The target is a bacterial FAS1-like dehydratase domain-containing protein.

Target sequence: MVDQSAVGRRFTPVTAHVEAGRLRYFLDTLGETNPVYRDTTAAKAAGLAAPPIPPTYLFCLEMLDNEKPFEFLEALEIDLGRVLHGEQSFTYHAPVMVGDTLTFSPQVTSVADKKGGAMTLIGVETTVTNQHGVHVADTTRTIVVRNG

Starting minibinder sequence: SPYLALRFRFRLAKDPDGRPRLTGIEDLDGGWRLVDVRPVEETPEVVTFLAKLENRNGDVLPFLVPVPKNADFAW

Predicted structure:
């Protein structure tokens, strides 16, 4: 079982590129029609240099180029069949736009037992920096692991 | 200071066949409501759902939510 010694553990950073074609495919699948995400002129009218990502696309970017999105669970020796996915947060400090290159740097920030040790809650915080070294976002997620 | 901050809670269930379902995404700060969810990708271990949330202005917020097939859901 995962215990407090996992706190501070880091995993290999993931690099993702915000490509217009991939974003367009994603937006088409969703039925999202707002031109701000597709059209540089519309983005500039909204005060941006290029089309921005939709806010939760950040999570997709981390996952899309990660061939094993649960590899950190394997590294922590967590049985995937015991994993419950509870909460996520996304905090942006700067805009993220088409053309950016992002680096996702995950770290375990908390481990807590709940319900008398029937569950373990694992907090993971991911720092996101762009091609200029700017800290553009943080994501957090809580991973619930059932013990027993 | 944050430019934008979003917090969500996911609700999961199993259908009678034991397959996972994403039954809700709750915006903990309000303003976004779930209007569509469907499976879009499946591996032997995971079903990935694409979810669509909308605000009162008609803006769309997409989610990709991977759900382990054999997870035991208790909430």
């Amino acid at each position: 079982m995962v215990d407090q010694s996992a706190v501070g553990r880091r995993f290999t950073p993931v690099t993702a590129h915000v490509e217009a074609g991939r974003l367009r495919y994603f937006l088409d699948t969703l039925g999202e029609t707002n031109p701000v995400y597709r059209d540089t002129t519309a983005a500039k009218a909204a005060g941006l240099a290029a089309p921005p990502i939709p806010p939760t696309y950040l999570f997709c970017l981390e996952m899309l180029d990660n061939e094993k999105p649960f590899e950190f669970l394997e590294a922590l020796e967590i049985d995937l069949g015991r994993v419950l996915h509870g909460e996520q947060s996304f905090t942006y400090h700067a805009p993220v736009m088409v053309g950016d290159t992002l680096t996702f740097s995950p770290q375990v920030t908390s481990v807590a037992d709940k319900k008398g040790g029937a569950m373990t809650l694992i907090g993971v915080e991911t720092t996101v920096t762009n091609q200029h070294g700017v800290h553009v976002a943080d994501t957090t997620r809580t991973i619930v692991v059932r013990n027993g | 200071s944050p430019y934008l901050a979003l917090r969500f809670r996911f609700r999961l269930a199993k259908d009678p066949d034991g397959r996972p379902r994403l039954t809700g995404i709750e915006d903990l700060d309000g303003g976004w409501r779930l209007v569509d969810v469907r499976p879009v990708e499946e591996t032997p271990e995971v079903v990935t759902f694409l979810a669509k949330l909308e605000n009162r202005n008609g803006d769309v917020l997409p989610f990709l939510v991977p759900v382990p097939k054999n997870a035991d859901f208790a909430w």

All structures and outcomes described here are computed predictions, and none has been tested experimentally.

The first trial, Pro66Glu, replaces a proline in the binder's fifth strand that rests against target Phe59 and Phe70. Binding under this replacement is predicted to be preserved. The glutamate touches target Met63 instead, which suggests that the proline's aromatic contacts are dispensable. Only improvements are carried forward, so the starting design remains the best design so far.

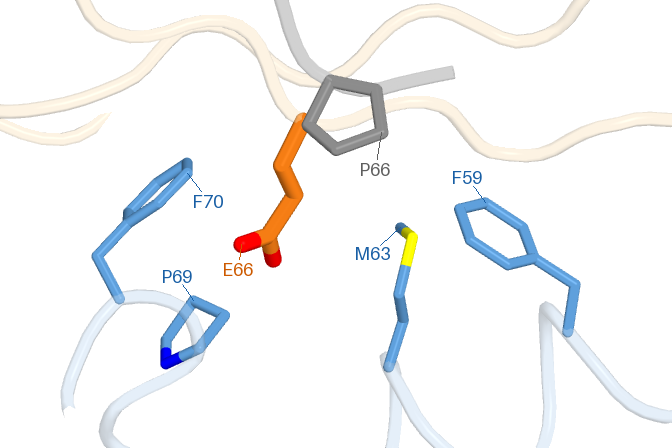
Pro66Glu, with the old side chain in gray, the new one in orange, and target Phe59, Met63, Pro69 and Phe70 in blue. Dashes in these pictures mark polar contacts in a single prediction; the text goes by what most predictions agree on, which may be fewer bonds.

Leu50Lys alters a fourth-strand leucine that contacts target Phe26 and Leu30. Following this replacement, the target is expected to be bound about as well as by the best design so far. The binder shifts, and the lysine retains only the Leu30 contact, its aliphatic stem perhaps standing in for part of the leucine.

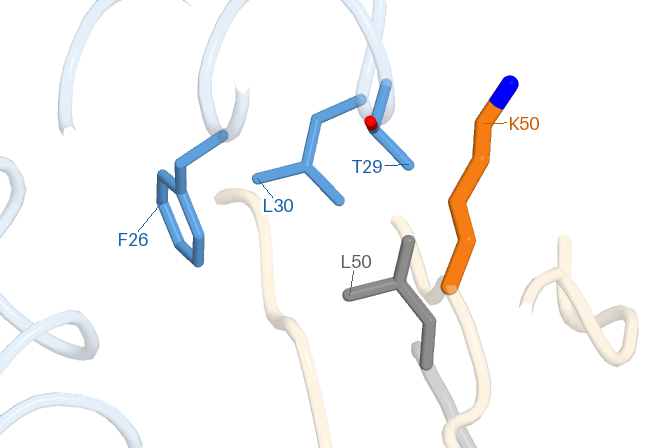
Leu50Lys beside target Phe26, Thr29 and Leu30.

Leu4Ala+Val65Tyr shortens a first-strand leucine that lies against target Pro55 and Tyr92, and enlarges a fifth-strand valine with no consistent target contact. This binder is predicted to bind more weakly. It cannot be placed reliably on the target, so the cost may lie in lost hydrophobic packing, in the tyrosine's bulk, or in both.

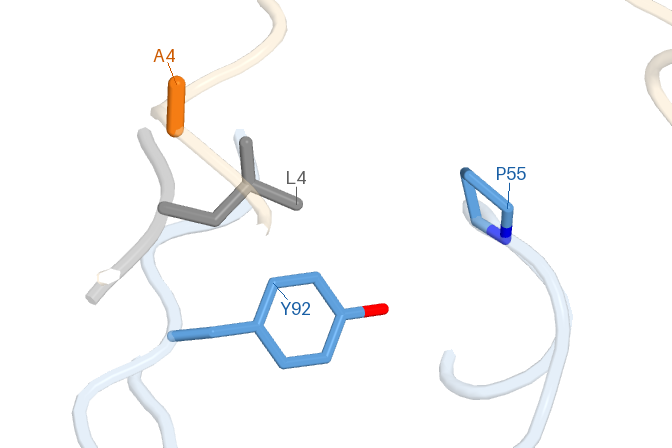
Leu4Ala beside target Pro55 and Tyr92.

Leu64Gln puts a polar amide in place of a fifth-strand leucine that touches target Phe26 and Cys60. Predicted binding is preserved. The glutamine still reaches Cys60 but not Phe26, so this part of the helical surface seems to tolerate some polarity.

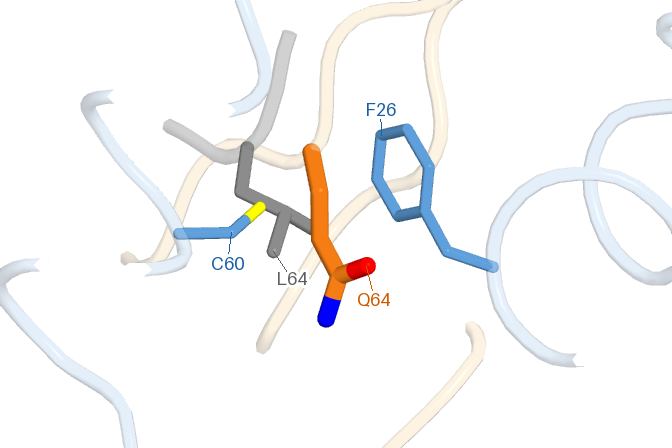
Binder Leu64Gln beside target Phe26 and Cys60.

Leu12Tyr+Trp75Tyr changes a first-strand leucine that only grazes target His85, and the terminal tryptophan, which sits loosely by target Leu84, His85, Gly86 and Val144. The target is now expected to be bound far better than by the best design so far, and both replacements are carried forward. Binder Tyr12 lies against target Leu84 and hydrogen-bonds to the backbone of His85, while binder Tyr75 settles on target Leu84 and Val144. Tyrosine probably suits this site because it offers a ring for the nonpolar side chains and a hydroxyl for the exposed backbone, although the gain cannot be assigned to either replacement alone.

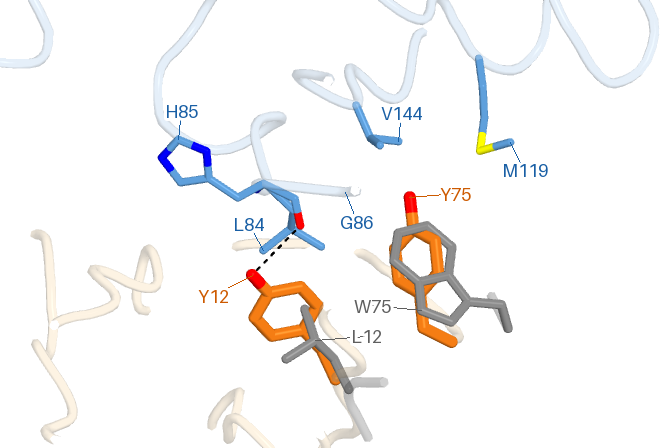
Leu12Tyr+Trp75Tyr among target Leu84, His85, Gly86, Met119 and Val144.

Leu6Thr+Phe10Ala trims the first strand's side chains. Binder Leu6 touches target Pro55 and binder Phe10 touches target His85 and Gln88, while their backbones pair with target Phe90 and Gly86, respectively. Following these replacements, the binder is predicted to bind far more weakly. No dependable bound arrangement emerges, which suggests that strand pairing needs the support of one or both of the larger hydrophobic side chains.

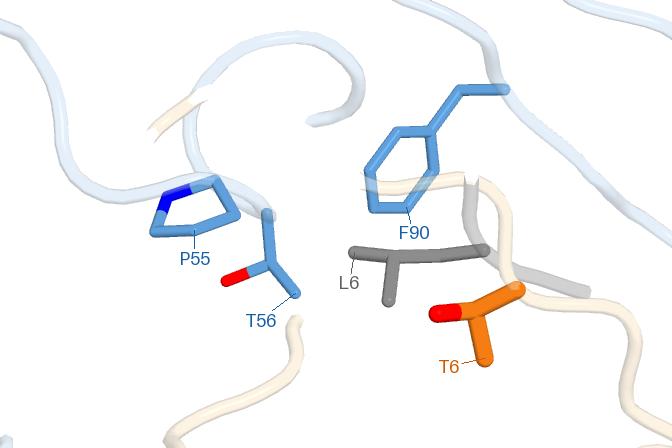
Leu6Thr beside target Pro55, Thr56 and Phe90.

Ser1His changes the binder's first residue, which just brushes target His93. Binding under Ser1His is computed to be preserved. The histidine finds no lasting partner, as might be expected of a chain end at the margin of the interface.

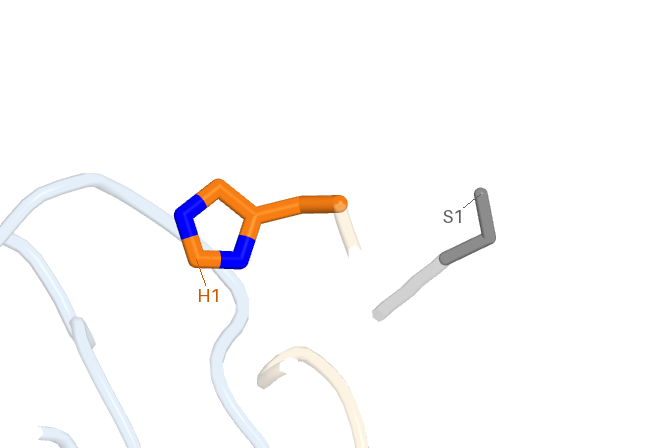
Ser1His, with the earlier binder laid onto the new pose and no target residue near enough to draw.

Arg7Tyr+Phe8Asn alters neighbours in the first strand. The arginine contacts target Ser89, and the phenylalanine lies against target Thr56 and Phe90 while pairing with the backbone of target Gln88. This binder is predicted to bind far more weakly, and its position on the target becomes uncertain. Exchanging a packed ring for a small amide is a plausible cause, though the tyrosine may contribute.

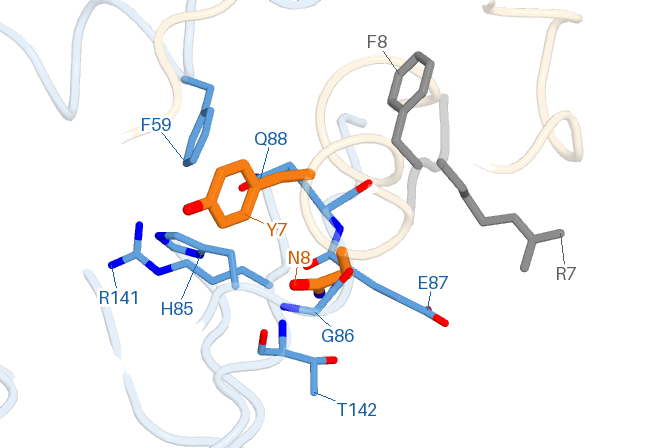
Arg7Tyr+Phe8Asn laid onto the earlier design's pose, near target Phe59, His85, Gly86, Glu87, Gln88, Arg141 and Thr142.

Pro2Phe+Pro62Thr replaces a proline that touches target Thr91 and another, in the fifth strand, that nestles among target Leu30, Pro54, Tyr57 and Cys60. Predicted binding is impaired. Binder Phe2 spreads along target Tyr92 to Pro95, but the adjacent binder Tyr3 loses its backbone pairing with Tyr92. Binder Thr62 retains a backbone hydrogen bond to target Thr56 yet packs only against Leu30. Either the frayed pairing or the reduced packing could explain the loss.

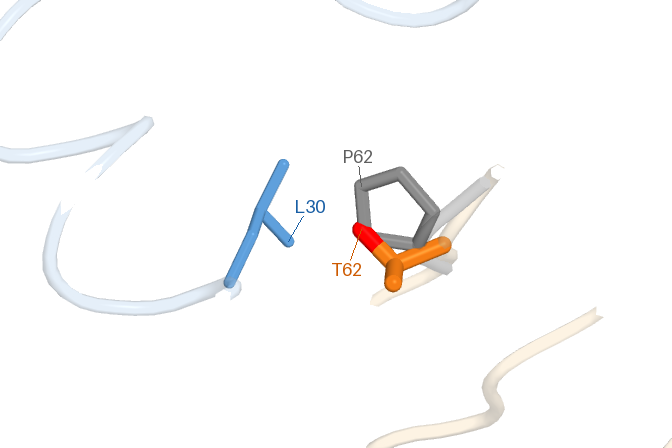
Pro62Thr beside target Leu30, with the earlier binder laid onto the new pose.

Pro2Arg+Phe8Asn again removes the proline beside target Thr91, this time together with the ring that meets target Thr56 and Phe90. The target is expected to be bound far worse than by the best design so far, and no reliable complex is obtained. Both variants containing Phe8Asn fare badly, which points to a need for the phenylalanine, although neither tests it alone.

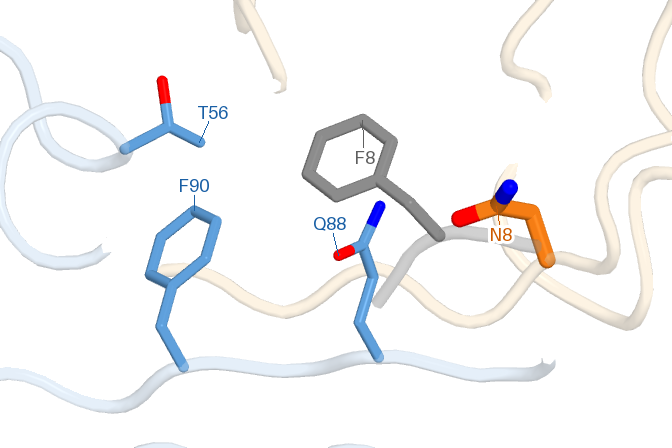
Phe8Asn beside target Thr56, Gln88 and Phe90.

Val46Met+Asp72Glu lengthens a fourth-strand valine that contacts target Leu80 and a loop aspartate that skims target Gly81 and Arg146. In the prediction, this binder binds about as strongly as before. The methionine keeps the Leu80 contact and the glutamate has no steady partner, so the extra length appears to add little.

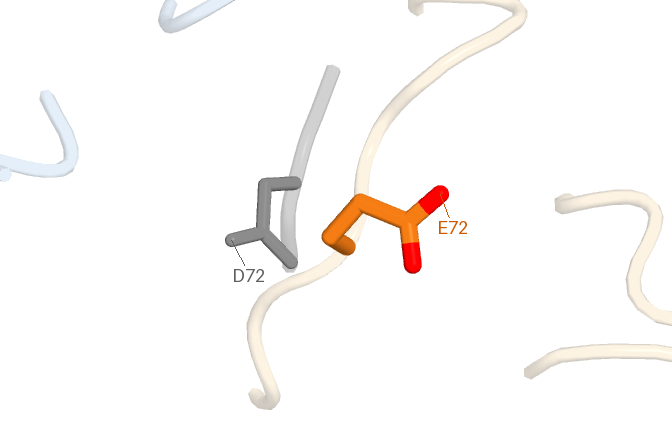
Asp72Glu, with no target residue near enough to draw.

Phe10Trp enlarges the first-strand ring that sits against target His85 and Gln88. Binding under this replacement is predicted to be severely impaired. The tryptophan hydrogen-bonds to Gln88, but the former packing and the backbone pairing with target Gly86 disappear, and binder Leu6 and Phe8 lose contact with target Pro55 and Thr56, respectively. The indole is probably too large for the site and disturbs the strand around it.

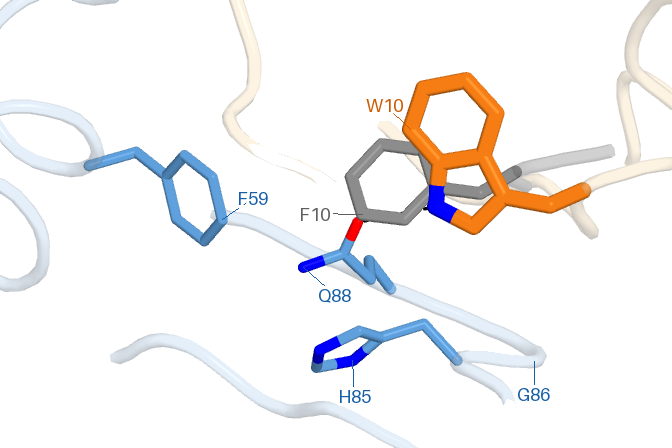
Phe10Trp among target Phe59, His85, Gly86 and Gln88.

Arg9Pro+Tyr12Arg replaces a first-strand arginine that forms a salt bridge with target Glu87, along with the tyrosine that engages target Leu84 and His85. Following these replacements, the target is expected to be bound far worse than by the best design so far. The complex is too uncertain for new contacts to be read. Proline lacks an amide hydrogen and tends to distort strands, and arginine cannot pack as a ring does, so either may be responsible.

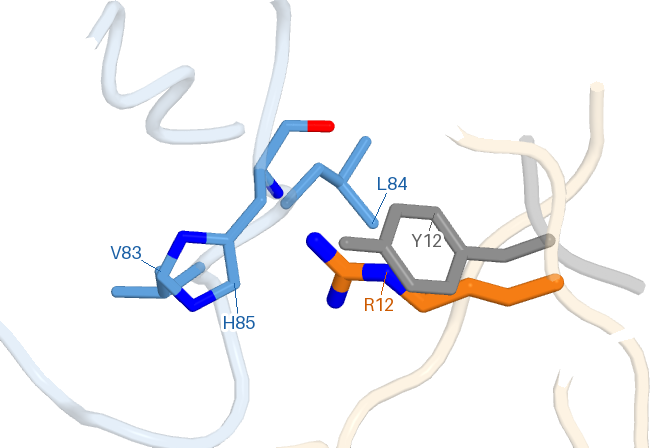
Tyr12Arg beside target Val83, Leu84 and His85.

Phe63Leu reduces a fifth-strand residue that contacts target Thr56 and Phe90. This binder is predicted to bind more strongly, and it becomes the best design so far. The leucine keeps the same partners, while binder Phe10, Pro20 and Leu64 gain contacts with target Gly86, Leu84 and Met63, respectively. A smaller hydrophobic side chain may let the surrounding surfaces settle closer together.

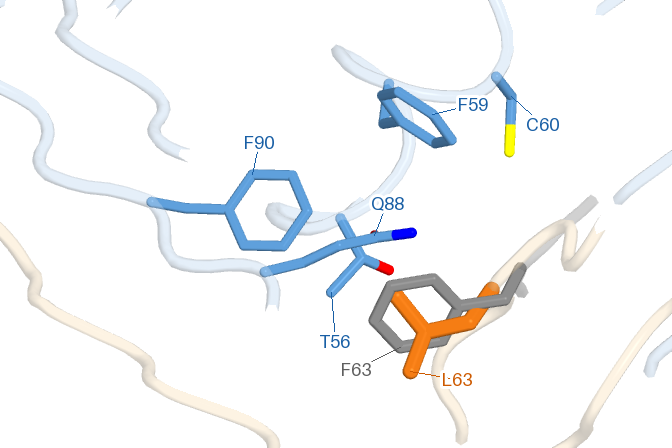
Phe63Leu among target Thr56, Phe59, Cys60, Gln88 and Phe90.

Ser1Gln returns to the terminal serine and its glancing contact with target His93. Modelled binding is preserved. Like histidine before it, glutamine makes no persistent contact, which again suggests that this side chain matters little.

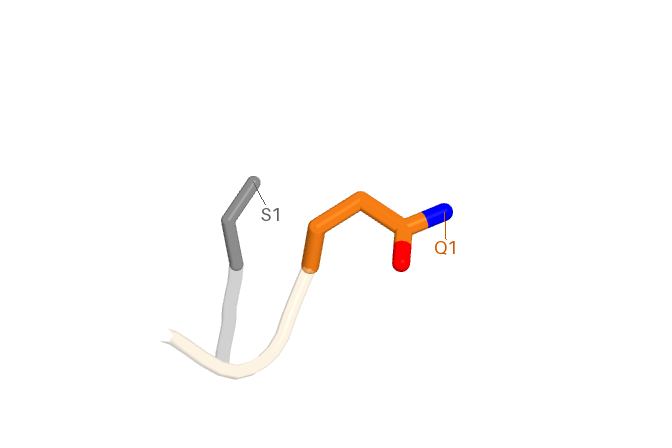
Ser1Gln, with no target residue near enough to draw.

Tyr12Phe+Pro62Lys removes the hydroxyl from the tyrosine that bonds to the backbone of target His85, and replaces the proline lying against target Leu30 and Cys60. The target is expected to be bound far worse than by the best design so far, with no well-defined placement of the binder. A long, charged side chain probably fits poorly in the proline's largely nonpolar niche, but the missing hydroxyl may also count.

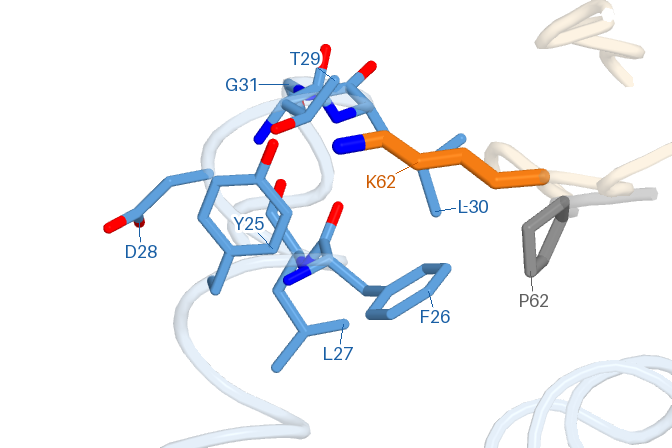
Pro62Lys laid onto the earlier design's pose, beside target residues Tyr25 to Gly31.

Pro20Asp puts a negative charge at a second-strand position that touches target Leu84. Following this replacement, the binder is predicted to bind more weakly. The aspartate keeps that contact and adds a salt bridge with target Arg146, but binder Phe10, Leu50 and Leu63 lose packing against target Gln88, Thr29 and Thr56, respectively. These losses may outweigh the new charge pair and the contacts gained with target Phe70 and Gly81.

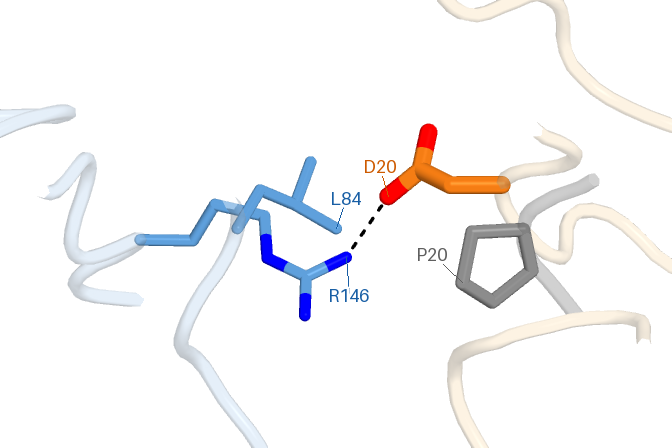
Pro20Asp beside target Leu84 and Arg146.

Leu61Ser+Ala74Val changes a fifth-strand leucine that covers target Pro54, Pro55 and Thr56, and a loop alanine in faint contact with target Leu84 and Met119. Binding under this pair is predicted to be improved, and both replacements are kept. The serine still touches Pro55 and hydrogen-bonds to both the backbone and the side chain of Thr56, while binder Trp32 gains contact with Pro55. The valine only grazes Leu84. The serine's polar bonds are therefore the likelier explanation, although neither replacement is tested separately.

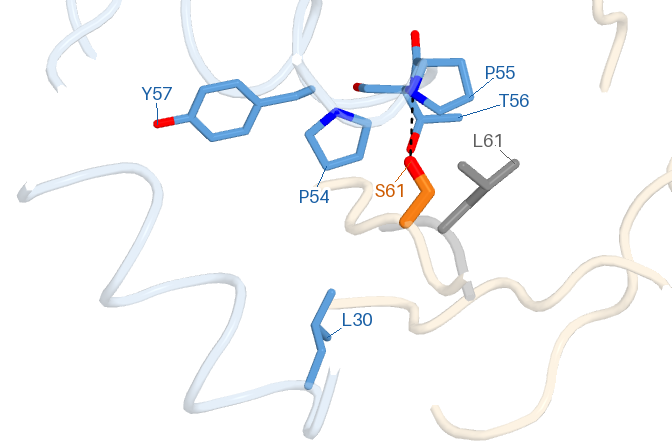
Leu61Ser among target Leu30, Pro54, Pro55, Thr56 and Tyr57.

The best design overall carries Leu12Tyr+Leu61Ser+Phe63Leu+Ala74Val+Trp75Tyr and is predicted to bind far better than the starting design, with a confidently modelled interface.

Final sequence: SPYLALRFRFRYAKDPDGRPRLTGIEDLDGGWRLVDVRPVEETPEVVTFLAKLENRNGDVSPLLVPVPKNADFVY

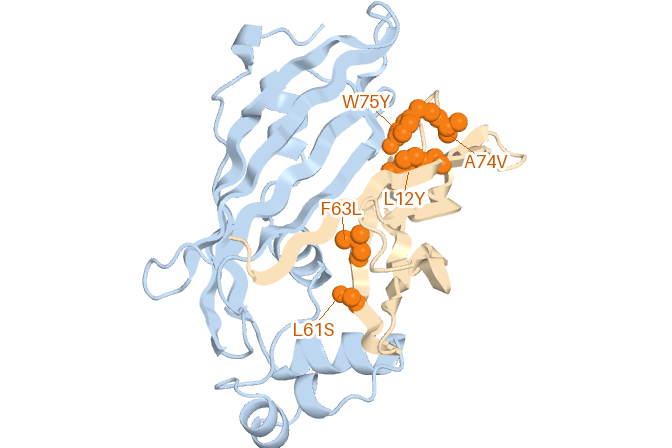
The whole final complex, with the target in pale blue, the binder in pale orange, and side chains that differ from the start as orange spheres.

The predictions favor a binder whose first strand pairs with the target backbone from Gly86 to Tyr92, supported by hydrophobic side chains: leucine at binder positions 4 and 6, and phenylalanine at 8 and 10. Binder Arg9 adds a salt bridge to target Glu87, and tyrosines at binder positions 12 and 75 cover target Leu84 while bonding to the nearby backbone. In the binder's fifth strand, the favored combination is a small hydrogen-bonding residue at 61 facing target Thr56, proline at 62 against the target's helices, and leucine rather than phenylalanine at 63. Many of these preferences rest on paired replacements and are correspondingly less certain.

Binder positions 1, 46, 50, 64, 66 and 72 accept the replacements tried without clear gain or loss. The predictions disfavor tryptophan at position 10 and aspartate at 20, as well as variants that shrink the first strand's hydrophobic residues, put proline within that strand, or replace binder Pro62. A new hydrogen bond or salt bridge appears to offer no net benefit when it comes at the expense of the strand pairing or the packing around it.